# Edits to a minibinder against a Prevotellaceae DUF4476 protein

The target was a DUF4476 domain-containing protein from Prevotellaceae.

Target sequence: MPYPYDIFCLNETDFSWLYNKVKKASFDSDKYSLLEVATLGCYYTCNQCARLMELFSFSDERLKALKLMSRHIVDPENAYSIYRVFTFDSDKDKAADMMQNARRR

Starting binder sequence: SMGEAIKEFLKAAIELLKQLPKAIRKEFVRNAIKILKMVIKDLKKTDDPEQRKEIVRFNIWVARNVARILLRRYRREAREAGEEPED

The two are predicted to dock like this:
Amino acid sequence: MPYPYDIFCLNETDFSWLYNKVKKASFDSDKYSLLEVATLGCYYTCNQCARLMELFSFSDERLKALKLMSRHIVDPENAYSIYRVFTFDSDKDKAADMMQNARRR
Amino acid sequence: SMGEAIKEFLKAAIELLKQLPKAIRKEFVRNAIKILKMVIKDLKKTDDPEQRKEIVRFNIWVARNVARILLRRYRREAREAGEEPED
Repeated sequence: MPYPYDIFCLNETDFSWLYNKVKKASFDSDKYSLLEVATLGCYYTCNQCARLMELFSFSDERLKALKLMSRHIVDPENAYSIYRVFTFDSDKDKAADMMQNARRR
Repeated sequence: SMGEAIKEFLKAAIELLKQLPKAIRKEFVRNAIKILKMVIKDLKKTDDPEQRKEIVRFNIWVARNVARILLRRYRREAREAGEEPED
């Protein structure tokens, strides 16, 4: 049975292009702007989302990035990949809340 | 110039709009306006012609992806309803 995310999520080439643009942006504000705009037309796997989140150094920055992308995650059953980017359970709980809220609308 | 960069984005967005079924054009325009606002915001941050070119290229890519997703959804929904797509 084909996974729905293969139809809608970024292929490897497009993801690599986006990833490198976000990585090369000098300021976090620029990284957030790129993600906010990209998410208008892009869907992600949890793994792709986690890799983009890891481009930020601090947990609050990673949570902010997750909030920008969370409604466009095609495989939320793999959310463990996202929770692993956080050290503290309180941050994992915040991420879980975001993932749950994204599924409602 | 910033004006030339904005015109380049709008030209690409209009070409995409013309290729879409009428049923989804309003939704595309709504998204294209959001993208345009970000283009303007980002263009104000730089005078560098190469950076402006990259800003336009990235946002055209986003607009193209929006059109693609809307079209795929439209075609899938028409098939499931037993209707022939507008295009």

Nothing was measured experimentally; all structures and binding effects were computational predictions.

## Binder helix 3, from position 58 to 69

The first mutant changed binder phenylalanine 58 to arginine; predicted affinity decreased greatly relative to the starting sequence, which remained the parent. Phe58 had rested against target Trp17, Leu18, Lys21, Leu34, Val37 and Ala38, whereas the mutant could not be placed reliably on the target. This largely nonpolar patch probably suited an aromatic ring much better than a charged group.

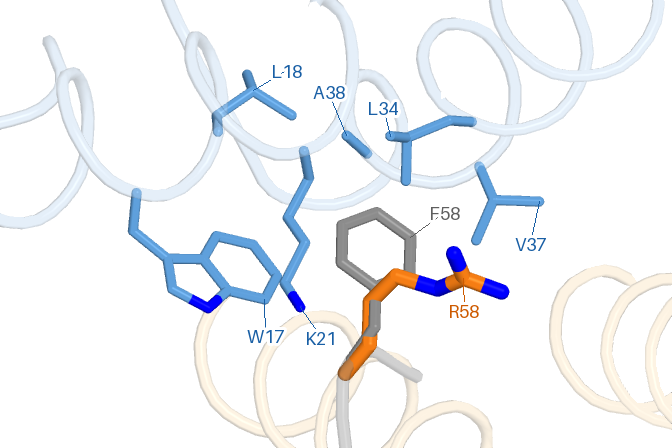
Binder phenylalanine 58 (gray) to arginine (orange), with target Trp17, Leu18, Lys21, Leu34, Val37 and Ala38 in blue. Here and below, any dashes link polar atoms that lie close in one sampled model; the discussion ignores those that don't recur across predictions.

The mutant combining phenylalanine 58 to aspartate with isoleucine 69 to valine was predicted to engage the target far less strongly than the parent sequence did. No dependable binding geometry emerged. Aspartate would be costly to bury in the patch that had held Phe58, although the pair did not separate this from the shortening of Ile69, which had touched target Gly41 and Tyr43.

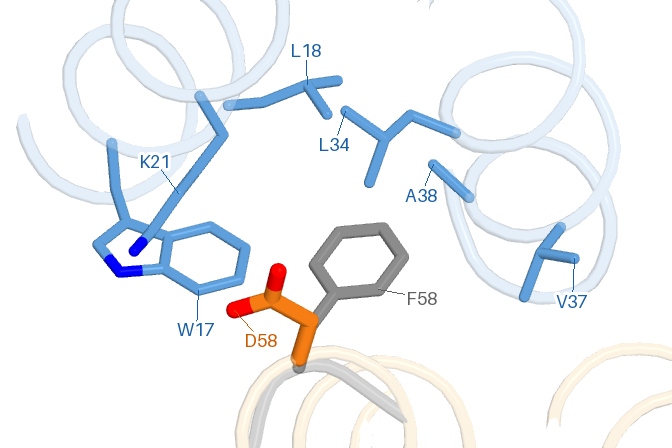
Binder phenylalanine 58 to aspartate, with target Trp17, Leu18, Leu34 and Val37.

Following the edit of isoleucine 69 to serine, the complex showed essentially unchanged predicted binding, and the parent sequence was kept. Ser69 replaced the packing against target Gly41 and Tyr43 with a hydrogen bond to the Gly41 backbone, and binder Asn65 reached target Cys42. These gains may have offset the lost nonpolar surface.

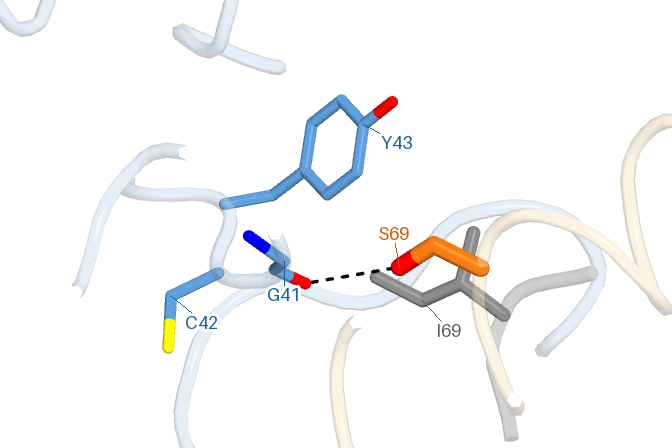
Binder isoleucine 69 to serine, with target Gly41, Cys42 and Tyr43.

The binder with phenylalanine 58 to aspartate and tryptophan 61 to arginine was a much weaker predicted hit than the parent sequence. Trp61 had covered target Leu10, Asp14, Trp17 and Cys42. With both neighboring rings replaced by charged groups, the binder's position was uncertain. Because the earlier Asp58 mutant had also fared badly, the effect of Arg61 itself remained unknown.

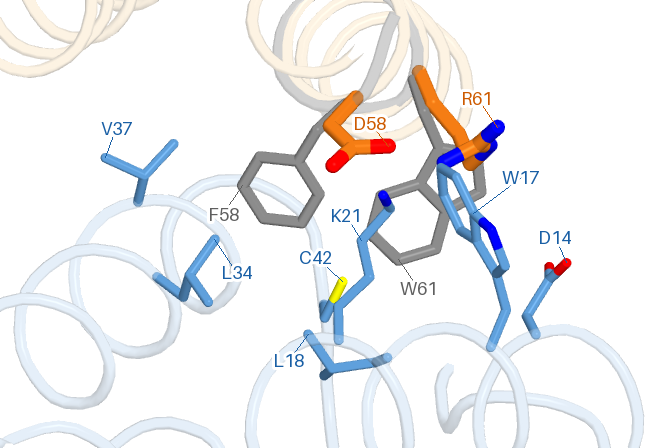
Binder phenylalanine 58 to aspartate and tryptophan 61 to arginine, overlaid on the parent pose, with target Asp14, Trp17, Leu34 and Cys42.

With isoleucine 69 to valine alone, predicted binding stayed about level, and the edit was not adopted. Val69 kept target Tyr43 but let go of Gly41, while binder Val66 picked up that glycine and Asn65 met target Cys42. This tolerance pointed to Asp58 as the damaging edit in the earlier pair containing Val69.

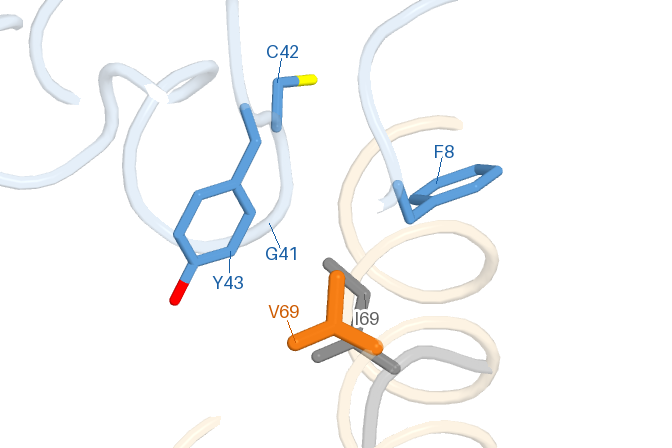
Binder isoleucine 69 to valine, with target Phe8, Gly41, Cys42 and Tyr43.

## Binder helix 2 and the length of helix 3

The next mutant changed methionine 38 to glutamine in helix 2 and arginine 76 to phenylalanine in helix 3; predicted affinity increased, and it became the parent sequence. Met38 had touched target Ser33 and Val37, of which Gln38 kept only Val37. Arg76 had lacked a stable partner, whereas Phe76 lay against target Tyr3 and Pro4, and binder Glu77 hydrogen-bonded to that tyrosine. Binder Asn65 also gained target Cys42, while Phe58 lost target Leu18 and Ile69 lost target Gly41. Aromatic rings pack well on tyrosine and proline, but neither edit was tested alone, so neither could take the credit.

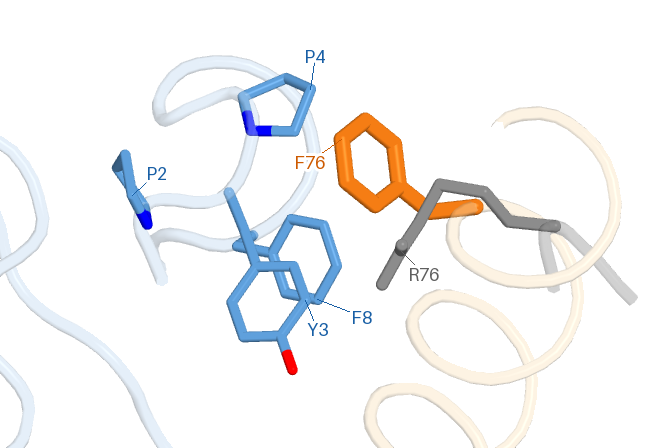
Binder arginine 76 to phenylalanine, with target Pro2, Tyr3, Pro4 and Phe8.

The mutant carrying asparagine 31 to phenylalanine and phenylalanine 58 to asparagine was predicted to engage the target far more weakly than the parent sequence did. Asn31, in helix 2, had only grazed target Leu40, while Phe58 had contacted target Trp17, Lys21, Leu34 and Val37. The mutant gave no trustworthy model of the complex. Even an uncharged polar residue seemed a poor substitute at position 58, although Phe31 may have contributed.

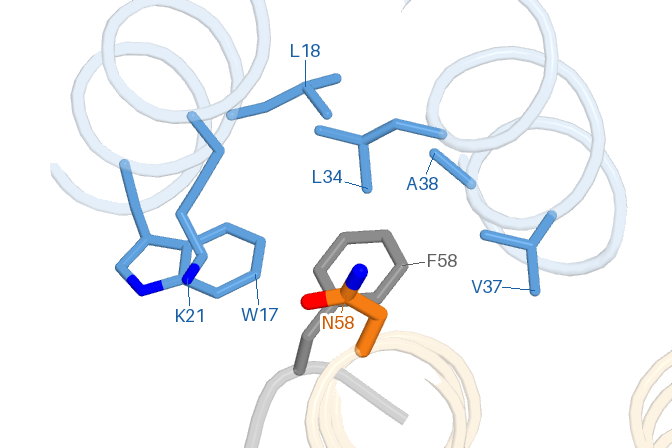
Binder phenylalanine 58 to asparagine, with target Trp17, Lys21, Leu34 and Val37.

After the edit of aspartate 42 to glutamate in helix 2, the complex showed impaired predicted binding. Asp42 had made no consistent contact, and the longer Glu42 merely brushed target Ser33. Binder Phe58 regained target Leu18, but Arg68 lost a salt bridge to target Asp14. That distant loss may have mattered; the local contacts did not explain the decline.

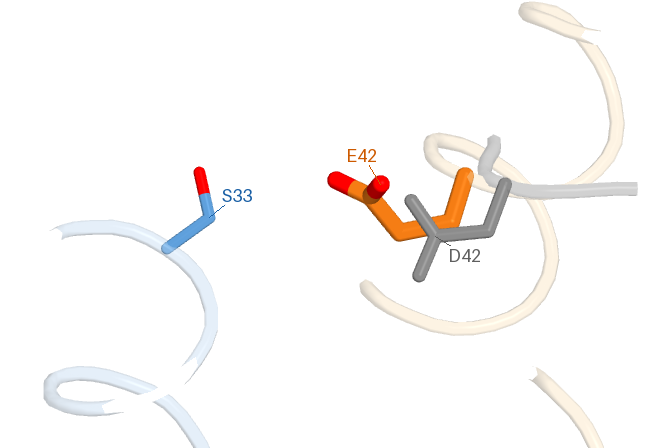
Binder aspartate 42 to glutamate, with target Ser33.

The binder with valine 66 to isoleucine in helix 3 was a weaker predicted hit than the parent sequence. Both side chains sat against target Leu40 and Gly41, and binder Arg73 gained a contact with target Phe8. The contacts offered no clear cause, though there may have been little room for an extra carbon so near the target backbone.

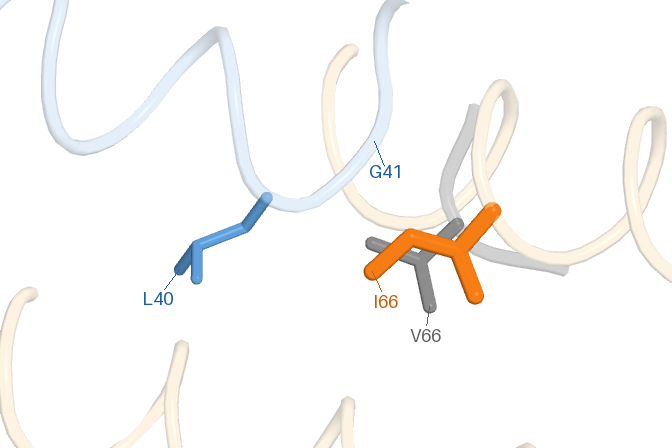
Binder valine 66 to isoleucine, with target Leu40 and Gly41.

With tryptophan 61 to methionine, predicted binding went up sharply, and this mutant became the parent sequence. Trp61 had spanned target Leu10, Asp14, Trp17, Leu18 and Cys42; Met61 touched only Asp14 and Cys42, and the binder shifted. In helix 2, Ile35 now met target Val37, and Gln38 hydrogen-bonded to target Ser33 and leaned on Leu34. Binder Glu54 lost its salt bridge to target Lys21, and Phe58 left target Lys21 and Leu34. The slimmer, flexible side chain probably let helix 2 settle more closely onto the target.

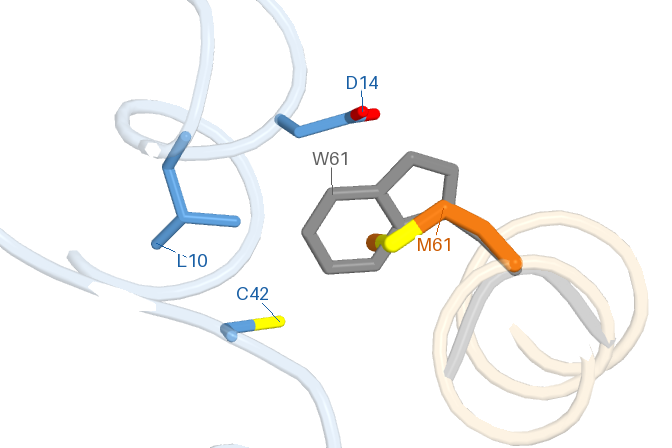
Binder tryptophan 61 to methionine, the old binder overlaid on the new pose, with target Leu10, Asp14 and Cys42.

## Contacts around target Phe8 and Trp17

Another mutant changed binder asparagine 65 to glutamine; predicted affinity roughly matched that of the parent sequence, which was retained. Asn65 had touched target Phe8 and Gly41 and hydrogen-bonded to the Gly41 backbone, whereas the longer Gln65 kept only the Gly41 packing. Binder Arg68 and Ile69 also lost target Phe8, but Arg68 gained a possibly compensating hydrogen bond to the backbone of target Asp6.

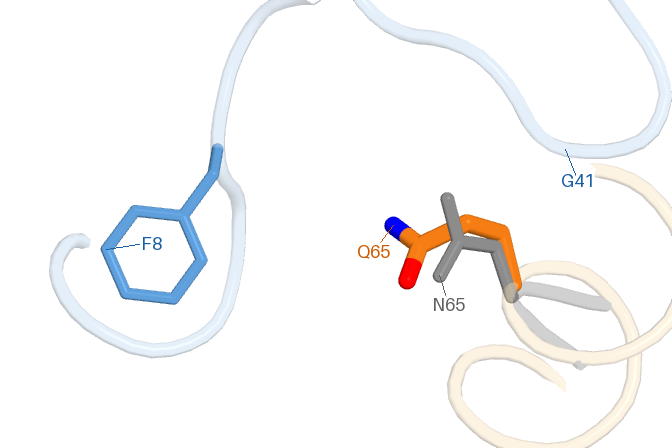
Binder asparagine 65 to glutamine, with target Phe8 and Gly41.

The isoleucine 55 to valine mutant was predicted to engage the target about as strongly as the parent sequence did, and was not carried forward. Either residue, early in helix 3, reached target Trp17, suggesting that the smaller branched side chain was sufficient. Binder Lys41 added a salt bridge to target Asp30 without evident benefit.

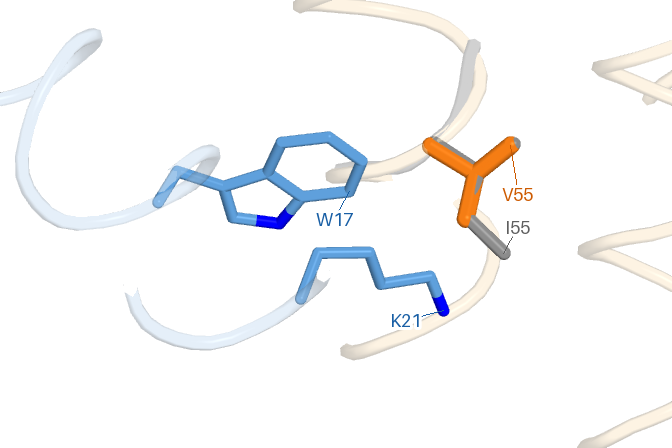
Binder isoleucine 55 to valine, with target Trp17 and Lys21.

Following the edit of isoleucine 69 to phenylalanine, the complex showed severely impaired predicted binding. Ile69 had fitted against target Phe8, Gly41 and Tyr43; Phe69 kept only the two aromatic partners. Binder Arg57 and Met61 gained target Trp17, and Phe58 gained target Lys21, but Gln38 lost target Ser33 and Leu34, and Asp42 lost target Lys21. Since smaller residues had been tolerated in the starting sequence, the ring's bulk was the likely problem, perhaps tilting helix 2 away.

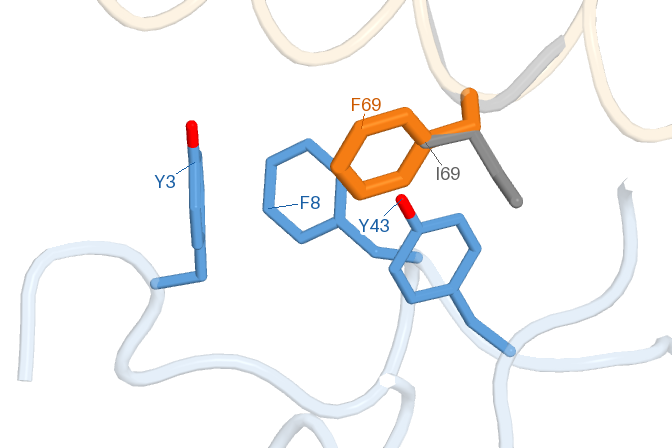
Binder isoleucine 69 to phenylalanine, the old binder overlaid on the new pose, with target Tyr3, Phe8 and Tyr43.

## The flanks of the interface

The binder with aspartate 42 to phenylalanine and arginine 72 to glutamate was a weaker predicted hit than the parent sequence. Position 42 traded target Lys21 for Asp30 and Leu34. Arg72, late in helix 3, had lain along target Tyr5 and Phe8, while Glu72 reached only Phe8. Contacts around target Trp17 rearranged, and binder Arg57 lost its salt bridge to target Asp14. Either removing an acid beside a lysine or reversing the charge beside aromatic rings could have been responsible.

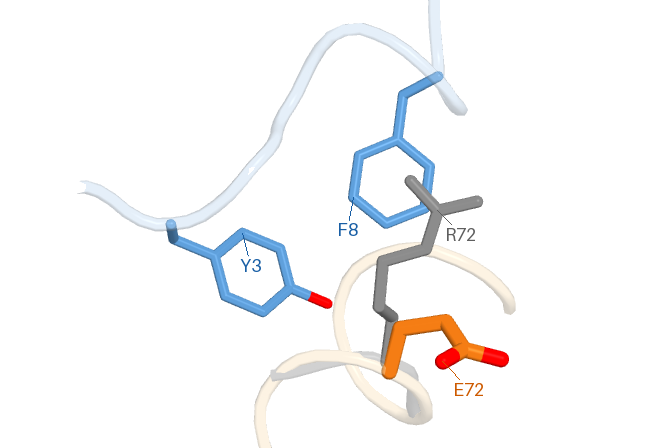
Binder arginine 72 to glutamate, the old binder overlaid on the new pose, with target Tyr3 and Phe8.

With glutamate 54 to phenylalanine, predicted binding stayed roughly where it was, and the parent sequence stood. Both residues contacted target Trp17, so a ring apparently added little at this end of helix 3. Binder Arg72 gained a hydrogen bond to the backbone of target Pro4, while Asp42 lost target Lys21.

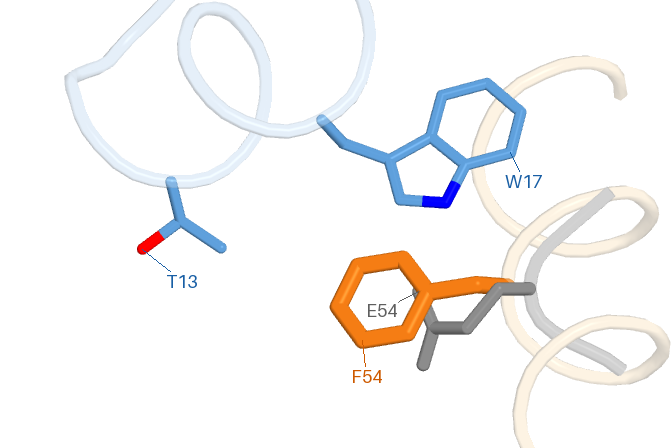
Binder glutamate 54 to phenylalanine, with target Thr13 and Trp17.

A further mutant changed binder arginine 72 to isoleucine; predicted affinity fell far below that of the parent sequence. Ile72 kept target Phe8 but exchanged Tyr5 for Ile7. Helix 3 gained contacts, including a salt bridge from Arg64 to target Asp14, while binder Ile35 lost target Val37 and Gln38 lost target Ser33 and Leu34. Arginine's reach and flat, charged tip may have suited the aromatic loop in a way that a short branched chain could not.

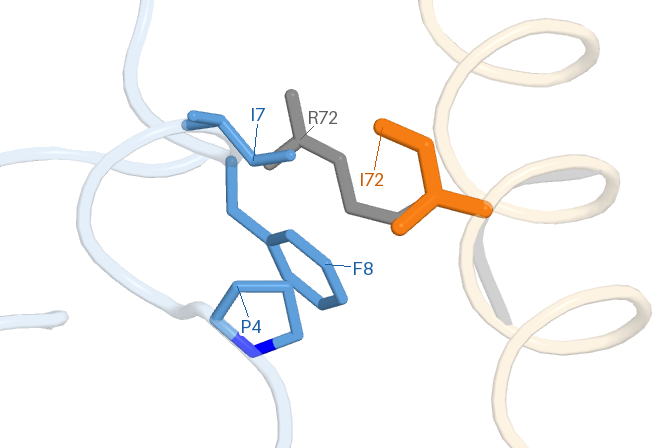
Binder arginine 72 to isoleucine, the old binder overlaid on the new pose, with target Pro4, Ile7 and Phe8.

The mutant with arginine 57 to tyrosine and arginine 72 to leucine was predicted to engage the target much less strongly than the parent sequence did. Tyr57 rested on target Trp17 in place of the salt bridge to Asp14, and Leu72 contacted target Ile7 and Phe8, losing Tyr5. The binder shifted and gave up the same helix 2 contacts as with Ile72. That resemblance implicated position 72 without excluding a cost from Tyr57.

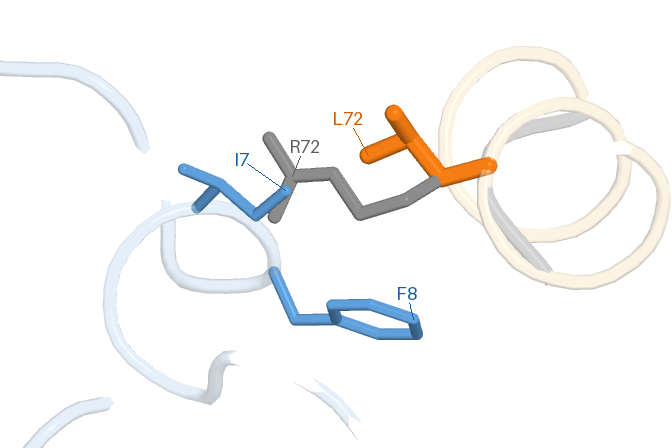
Binder arginine 72 to leucine, the old binder overlaid on the new pose, with target Ile7 and Phe8.

The binder with lysine 45 to arginine in helix 2 was predicted to be a hit comparable to the parent sequence, and the edit was not kept. Both residues formed a salt bridge with target Asp30, suggesting that either positive group could serve.

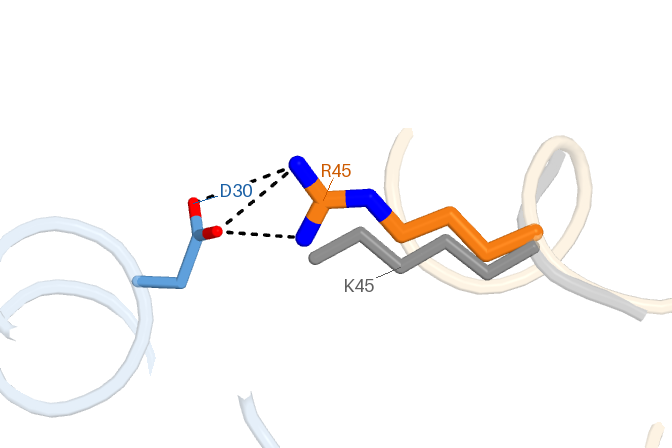
Binder lysine 45 to arginine, with target Asp30.

## The interface as a whole

The best design carried methionine 38 to glutamine, tryptophan 61 to methionine and arginine 76 to phenylalanine. It had a confidently modelled interface and was predicted to bind far better than the starting sequence, although Phe76 was no longer among its steady contacts.

Final binder sequence: SMGEAIKEFLKAAIELLKQLPKAIRKEFVRNAIKILKQVIKDLKKTDDPEQRKEIVRFNIMVARNVARILLRRYRFEAREAGEEPED

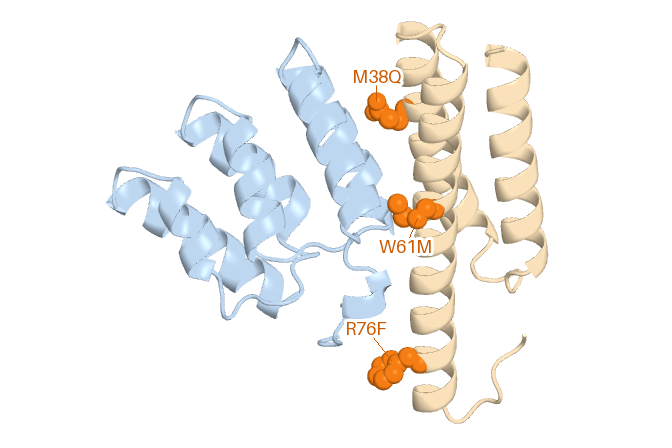
The final complex, with the target pale blue, the binder pale orange and side chains that differ from the start as orange spheres.

The predictions favored a binder that laid helix 3 along the target while keeping helix 2 in contact. On helix 3, they favored phenylalanine at 58 against target Trp17, Leu18 and Ala38, methionine over tryptophan at 61, valine over isoleucine at 66, a small or medium side chain at 69, and arginine at 72 beside target Tyr5 and Phe8. On helix 2, the preferred pose placed nonpolar Ile35 on target Val37, polar Gln38 at target Ser33, and a positive residue at 45 opposite target Asp30. Binder positions 54, 55 and 65 each tolerated the one alternative tried.

The predictions disfavored charged or polar residues at 58, a bulky ring at 69, and every mutant that replaced Arg72 or enlarged Asp42. They also argued against simply adding contacts, since gains on helix 3 repeatedly came with much weaker predicted binding when Gln38 lost its hold on target Ser33 and Leu34.